# Mutating a minibinder against a DUF47 family protein

The target was a DUF47 family protein from a Chlamydiota bacterium.

Target sequence: MRIGGRFGSTVFEPLYEHLCKGKYCSELICKIVDAFAKGNKEKMQKLCDEISETESQADQIKFAIRTSLTKSIFAAVKRNDVLQIVRNQDKICGRAEDVSKLMVIRNTKLPDGCFDTLELLAEKVDYTINALLICCSQLAMIPNSGNDKEFDVSNILNELDLIHDKEEETDNLVQEFTKELLTREKESDPLSIILLLKMARMISEMADEAENAAEGYTLLIRH

Starting binder sequence: DIEEAIKKYRKDDSDENFEELLDLFDEKGAYKEALDFLGTIKSAAKISKYLDEFMERLRRRRRRR

Backbone model:
Amino acid sequence: MRIGGRFGSTVFEPLYEHLCKGKYCSELICKIVDAFAKGNKEKMQKLCDEISETESQADQIKFAIRTSLTKSIFAAVKRNDVLQIVRNQDKICGRAEDVSKLMVIRNTKLPDGCFDTLELLAEKVDYTINALLICCSQLAMIPNSGNDKEFDVSNILNELDLIHDKEEETDNLVQEFTKELLTREKESDPLSIILLLKMARMISEMADEAENAAEGYTLLIRH
Amino acid sequence: DIEEAIKKYRKDDSDENFEELLDLFDEKGAYKEALDFLGTIKSAAKISKYLDEFMERLRRRRRRR
């Protein structure tokens, strides 16, 4: 598929800047999972604060995008596509903040046998969001000039489609973590088990939202 | 009062009485205390449901800033 150089690369730049905050949140999630597994409360609190600050910065970019869209001459369908992408990307940071706050509110112990799977889950989520960020960065690089130029976005569309496959990997890791945790349920109390399962699910939801945003980019390009 | 709402929930463990108690925890910013209370509940199904309601209140407070 090819698009003209006036397609609206300017819309992709602020979307890319917003997604950079989500990517940073996923990096911080990898670090807070490690700190959580090791019981390092001081590092957990520092990382939680940094995730909250990053979420605040993403929120400011979201409002700037929404404001610019009310002044935009874009067709209404493209405006709705951009708004949906922003909503999905914003939830990446929101879920990261939810997880981090839950980790720091209560001293919940992660059984030793469950650490590797939770760490791998966080890493696969970060990998998924990075794949989306690469696609978004390439879209943001499309020049605004040259009404005689067309740009082939077929490879970007293929990469966006591949992000759907990554959701099954994170779902499988959540199921593996669940199995490992329930095998060790006698080592823990019911609230801790429920909290740990909720944390894993919320980490996985960050990748789900990245996949939903990828679908939104596909729609935005094709409309 | 939180202590009176706890007694009310212990006497009648309806969802409505829990929601009243959770609203009081949220109003006072007592989120650790709310989680500690959840740990005293014996039904895993109720803990899971109430945790979802707890997370919803935590999210609402963030959005209003």

All structures here, and the effect of every mutation, were predicted by computer rather than measured.

## Around the target's Ile105 and Lys198

The first candidate combined p.Tyr31Phe and p.Ala44Pro, and was predicted to outperform the starting design. In the binder's third helix, residue 31 shed its hydroxyl and kept its ring against the target's Ile105. In the fourth helix, residue 44 only grazed the target's Ile194, as alanine or as proline.

The new contacts appeared elsewhere. Binder Ile47 settled against target Leu191 and binder Ser48 formed a hydrogen bond to target Lys198, although binder Arg65 also came near the like charge of target Lys101. The binder may have seated itself better, but neither mutation could be credited alone. Both were carried forward in what became the current lead.

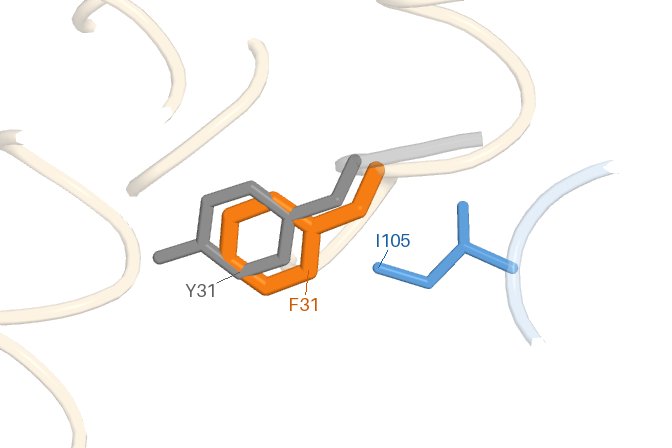
The p.Tyr31Phe mutation beside target Ile105, with the old side chain in gray, the new one in orange and the target in blue. In every panel, a dashed line is a polar contact in that particular model; the text follows the consensus of the predictions, so the two can differ.

Predicted binding strength for the p.Ser48Ala variant was lower than for the current lead. Alanine rested against the target's Ile194 but had no hydroxyl to offer Lys198. A small nonpolar contact apparently did not repay the lost hydrogen bond, and the serine stayed.

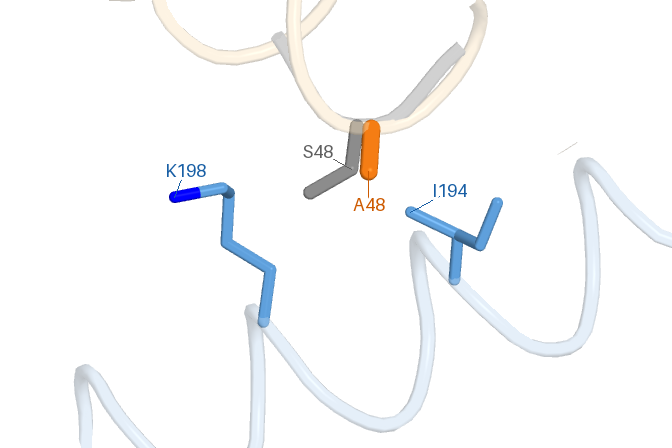
The p.Ser48Ala mutation with target Ile194 and Lys198.

Together, p.Leu35Gln and p.Arg62Ala severely compromised predicted affinity. In the current lead, Leu35 of the third helix lay against the target's Ile105 and Arg106, while Arg62 of the fourth formed salt bridges with its Glu97 and Asp98. The double mutant could not be placed reliably on the target, so there were no new contacts to read. Making a hydrophobic contact polar could have done the damage, as could cutting back a side chain that reached the acidic patch. Neither mutation was kept.

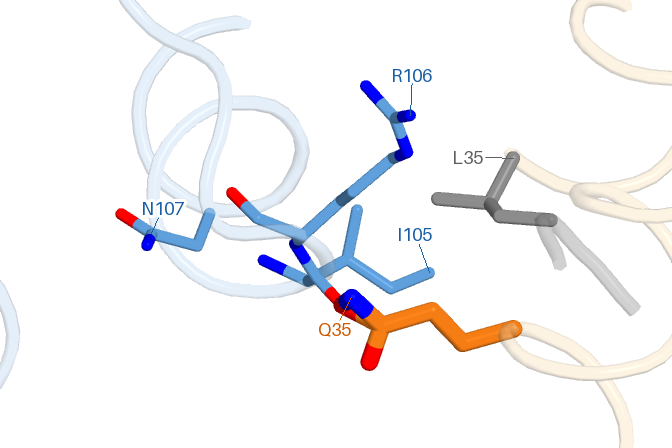
The p.Leu35Gln mutation with target Ile105, Arg106 and Asn107.

For the candidate carrying p.Phe31Arg and p.Leu35Ala, binding was expected to be far weaker than the current lead's. Both original side chains had leaned on the target's Ile105, and with them replaced no dependable binding arrangement emerged. Alanine offered less nonpolar surface than leucine, and arginine brought positive charge to a region where the target already had Lys101 and Arg106. Either was a plausible cause, and the pair was dropped.

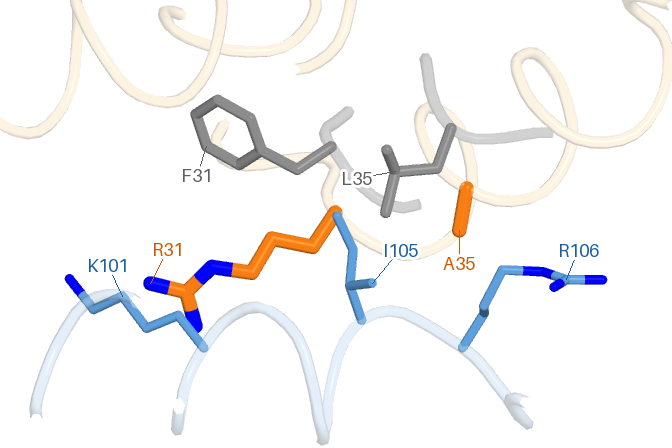
The p.Leu35Ala and p.Phe31Arg mutations with target Lys101, Ile105 and Arg106.

As a result of p.Lys32Leu, modelled affinity fell sharply. This third-helix lysine had only brushed the target's Ile105, yet the leucine variant had no convincing position on the target. So slight a contact did not explain the loss. The lysine may have mattered to the binder's own surface or fold, and it was retained.

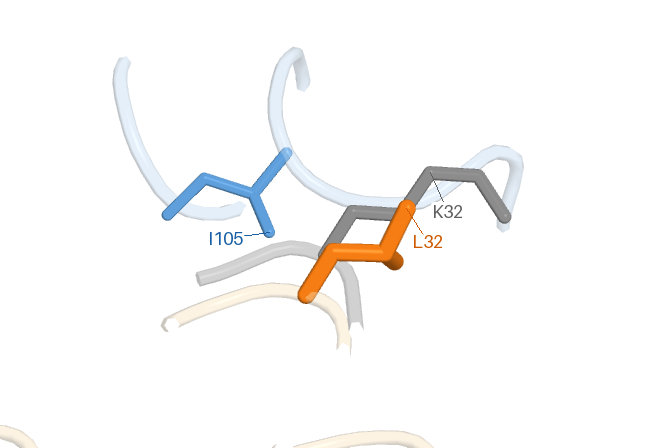
The p.Lys32Leu mutation near target Ile105.

## Around the target's Leu102 and Leu191

The p.Met55Gln mutant was predicted to bind much less avidly than the current lead. Met55, midway along the binder's fourth helix, had rested on the target's Asp98 and Leu102. Glutamine kept the Leu102 contact, lay against Lys198 and Met202, and formed a hydrogen bond to Lys198. Meanwhile, binder Ser48 lost its own bond to that lysine, and binder Arg65 moved away from target Lys101.

A new hydrogen bond and relief from a like charge were therefore not enough. The likely problem was a polar amide set among largely nonpolar neighbours, where giving up water is costly. Methionine stayed.

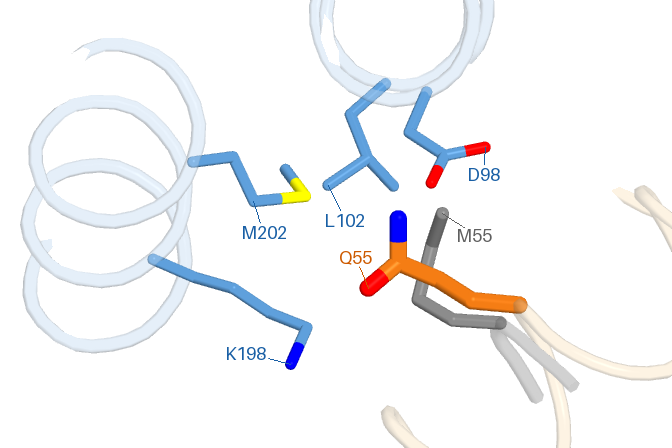
The p.Met55Gln mutation with target Asp98, Leu102, Lys198 and Met202.

With p.Leu38Phe, the binder was predicted to outperform the current lead. The contacts gave no clear reason: Leu38, in the third helix, had sat against the target's Leu191, whereas phenylalanine only skimmed it in this model, and binder Leu58 lost its contact with target Ile105. The larger ring may have improved packing within the binder. This candidate became the current lead, with Phe38 joining Phe31 and Pro44.

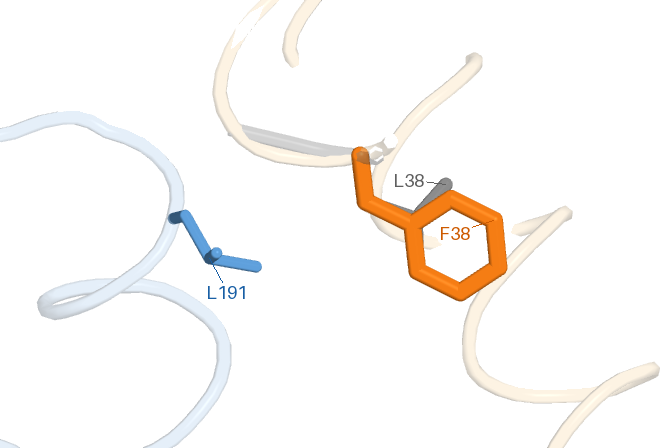
The p.Leu38Phe mutation beside target Leu191.

## The acidic patch at the target's Glu55, Glu97 and Asp98

Computed binding strength for the p.Arg62Tyr variant was far higher than for the current lead. Arginine had lain against the target's Glu55 and Glu97 and formed salt bridges with Glu97 and Asp98. Tyrosine gave up those charge pairs, resting instead against Glu97 and Lys101 and hydrogen bonding to Asp98. An aromatic ring can cover the aliphatic stems of charged residues while its hydroxyl supplies a polar contact, which may be why it suited this spot.

The neighbouring binder residue, Arg63, also gained a salt bridge with target Glu97 and a hydrogen bond to the backbone of target Gly94, so the acidic patch still had a positive partner. Farther off, binder Ile47 picked up target Pro190. Tyr62 was carried forward in the new lead.

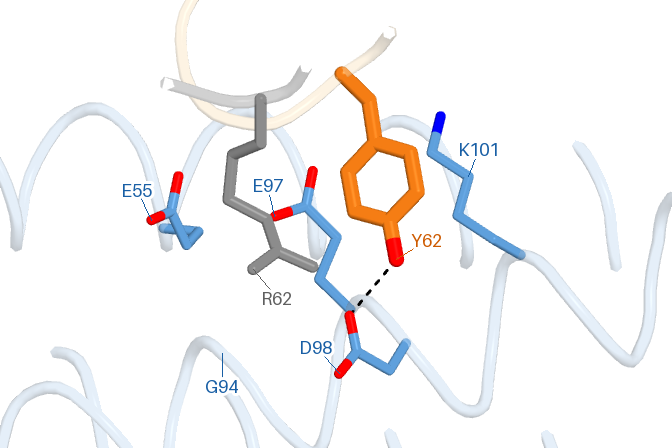
The p.Arg62Tyr mutation with target Glu55, Gly94, Glu97, Asp98 and Lys101.

The p.Arg63Leu mutation badly compromised predicted affinity. From the loop after the fourth helix, Arg63 had formed salt bridges with the target's Glu55, Glu97 and Asp98, besides touching Gly94 and bonding to its backbone. Leucine could supply neither the charge nor a side-chain hydrogen bond, and the variant's placement on the target was uncertain. This suggested that the arginine had become an important anchor, and it stayed.

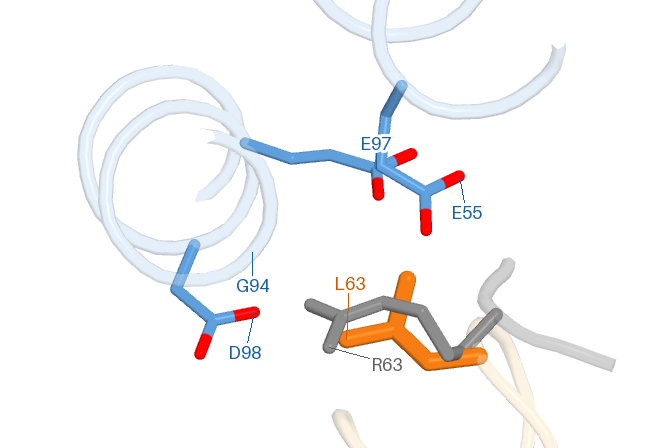
The p.Arg63Leu mutation with target Glu55, Gly94, Glu97 and Asp98.

## The target helix from Pro190 to Lys198

For the p.Phe38Trp variant, binding was expected to be much weaker than the current lead's. In that lead Phe38 sat against the target's Leu191, but with tryptophan no trustworthy complex was obtained. Since phenylalanine had improved on leucine, aromatic character itself was unlikely to be the trouble. More probably the indole was too bulky or awkwardly shaped for the space, and Phe38 was kept.

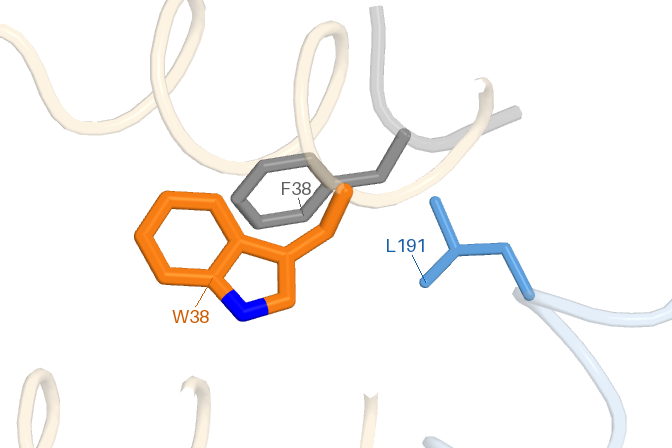
The p.Phe38Trp mutation beside target Leu191.

As a result of p.Phe31Glu and p.Ser48Glu together, computed affinity dropped steeply. Glu31 lay against the target's Ile105, which Phe31 only grazed in the current lead. Glu48 lay against the target's Ile194, and the serine's hydrogen bond to Lys198 was gone with no salt bridge in its place. Binder Phe38 also came off target Leu191, and binder Ile47 off both Pro190 and Leu191.

Each new carboxylate thus sat by a hydrophobic side chain, probably a poor match, although their shares of the loss could not be separated. Both mutations were discarded.

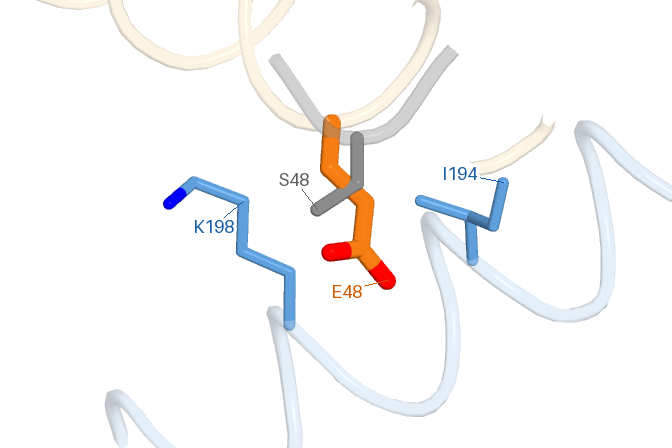
The p.Ser48Glu mutation with target Ile194 and Lys198.

The mutant bearing p.Asp52Glu and p.Arg63Asn was predicted to bind less avidly than the current lead. In the fourth helix, the longer Glu52 preserved the salt bridge to the target's Lys198. Asn63, however, made only glancing contact with target Glu55 in place of arginine's whole network. Binder Met55 gained a contact with Lys198, but Ser48 lost its hydrogen bond there, and Ile47 left target Pro190 and Leu191.

Losing the arginine was a natural suspect, given the leucine result at that position, but a contribution from Glu52 could not be excluded. The current lead stood.

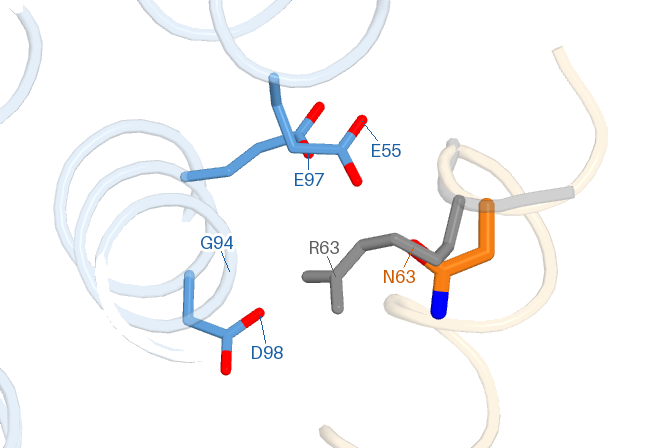
The p.Arg63Asn mutation with target Glu55, Gly94, Glu97 and Asp98.

With p.Leu51Gln, the binder fell far short of the current lead in the prediction. Leu51, in the fourth helix, had nestled among the target's Leu191, Ile194, Leu195 and Lys198. The glutamine variant found no well-defined place on the target. As at binder position 55, an amide appeared to be a poor substitute for a hydrophobic side chain in such greasy surroundings, and leucine stayed.

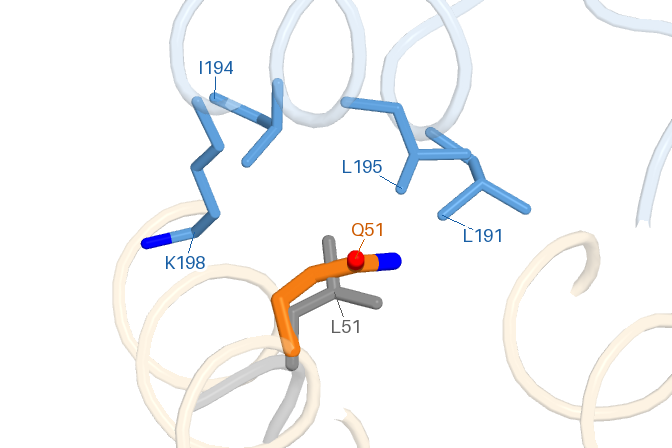
The p.Leu51Gln variant laid onto the earlier design's pose, with target Leu191, Ile194, Leu195 and Lys198.

## The target's Asp98 to Ile105 face and the binder's supporting helices

Modelled binding strength for the p.Leu58Ile variant was far lower than for the current lead. In that lead, Leu58 of the fourth helix was back against the target's Ile105, which isoleucine scarcely reached. More distant contacts went too, as binder Phe38 left target Leu191 and binder Ile47 left target Pro190. The two side chains are isomers, so shape was the likely issue: branching closer to the backbone may have altered how the helix sat. The mutation was not kept.

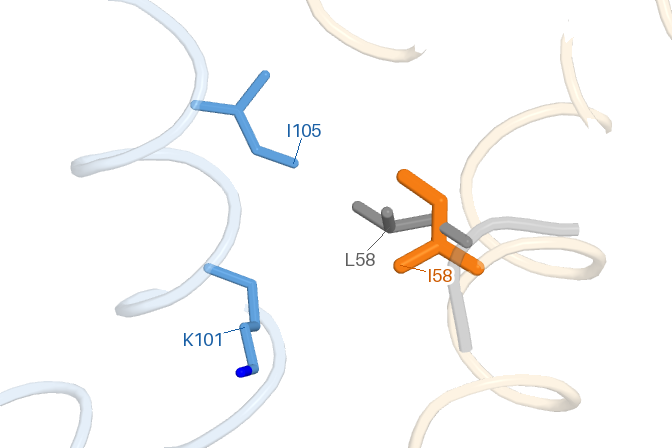
The p.Leu58Ile mutation with target Lys101 and Ile105.

The p.Leu22Ala mutation greatly reduced predicted affinity. This position, in the binder's second helix, made no consistent contact with the target as either leucine or alanine, so the interface offered no direct explanation. Shortening the side chain may have loosened the core that supported the binding helices. Leu22 was retained.

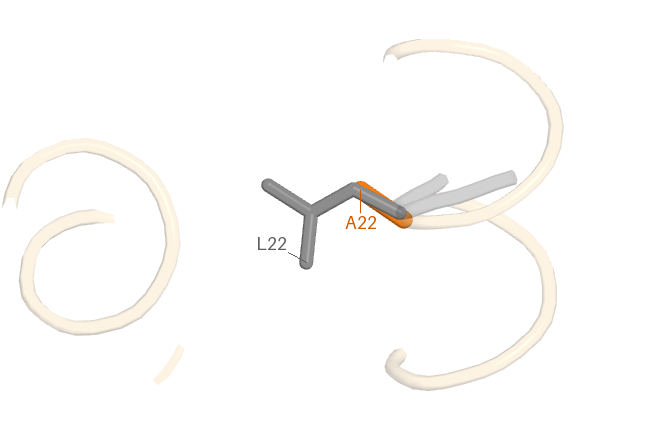
The p.Leu22Ala mutation, with no target residue close enough to be drawn.

For the p.Arg59Tyr variant, binding was expected to be far weaker than the current lead's. Arg59, in the fourth helix, had lain against the target's Asp98 and formed a salt bridge with it, and the tyrosine variant could not be positioned with any certainty. The same exchange had helped at position 62, about a helical turn away, but there the ring found contacts of its own and Arg63 took up the charge pairing. Here the lost charge, the rigid ring or both probably hurt, and the arginine stayed.

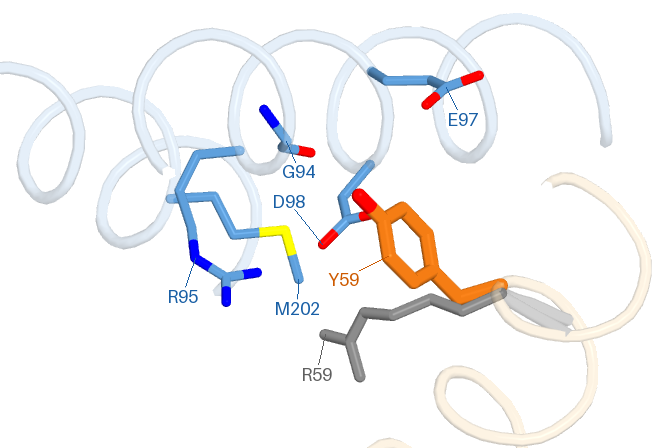
The p.Arg59Tyr variant laid onto the earlier design's pose, with target Gly94, Arg95, Glu97, Asp98 and Met202.

As a result of p.Arg59Pro, predicted affinity decreased drastically. Proline could not replace the salt bridge to the target's Asp98, and no reliable bound arrangement emerged. Lacking a backbone amide hydrogen, it may also have distorted the fourth helix. Tyrosine had fared badly without that liability, however, so losing the arginine might have been enough. The current lead was unchanged.

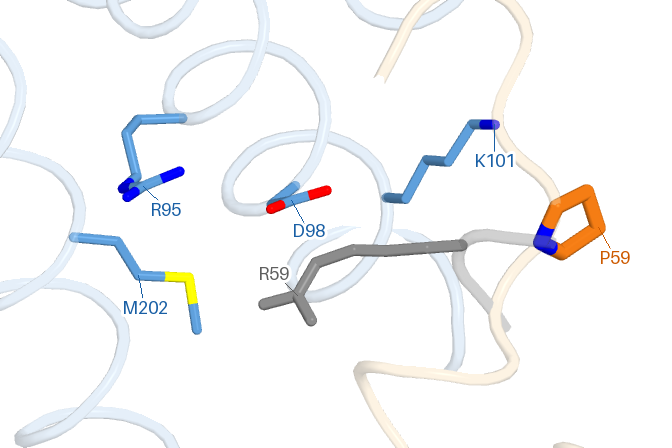
The p.Arg59Pro mutation with target Arg95, Asp98, Lys101 and Met202.

## The interface as a whole

The best design was the candidate that introduced p.Arg62Tyr on top of p.Tyr31Phe, p.Ala44Pro and p.Leu38Phe. It was predicted to bind far better than the starting design, and its interface was modelled with confidence.

Final binder sequence: DIEEAIKKYRKDDSDENFEELLDLFDEKGAFKEALDFFGTIKSPAKISKYLDEFMERLRRRYRRR

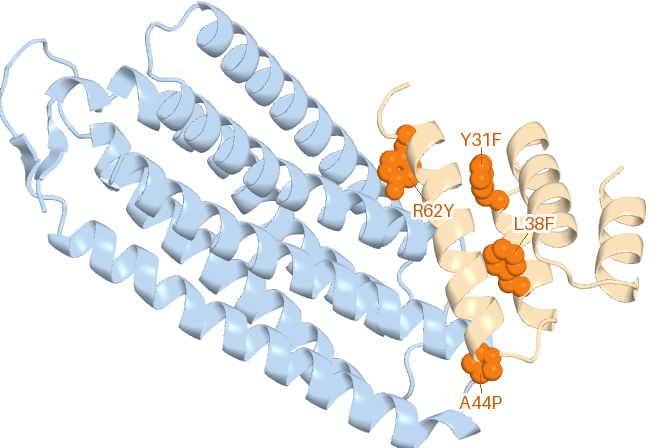
The whole final complex, with the target in pale blue, the binder in pale orange and the side chains that differ from the start as orange spheres.

The predictions favored a binder with a hydrophobic face, carried mostly by its fourth helix and helped by its third. Binder Phe38, Ile47 and Leu51 covered the target's surface around Leu191, Met55 met Leu102, and Leu35 and Leu58 met Ile105. Fit seemed to matter as well as hydrophobicity: phenylalanine did better than leucine or tryptophan at position 38, and leucine much better than isoleucine at 58.

Alongside that face, the predictions favored specific polar partners. The target's Lys198 was met by a small hydroxyl at binder position 48 and an acid at 52. Its acidic patch was best served by arginines at binder positions 59 and 63, with a tyrosine at 62 lying against target Glu97 and Lys101 and bonding to Asp98.

They argued against glutamine at binder positions 51 and 55 and against giving up Arg59 or Arg63. Polar or small residues at 35 and charged ones at 31 or 48 also looked unwise, though that evidence came only from paired mutations. Even the binder's Leu22 and Lys32, with little or no target contact, were predicted to be better left in place.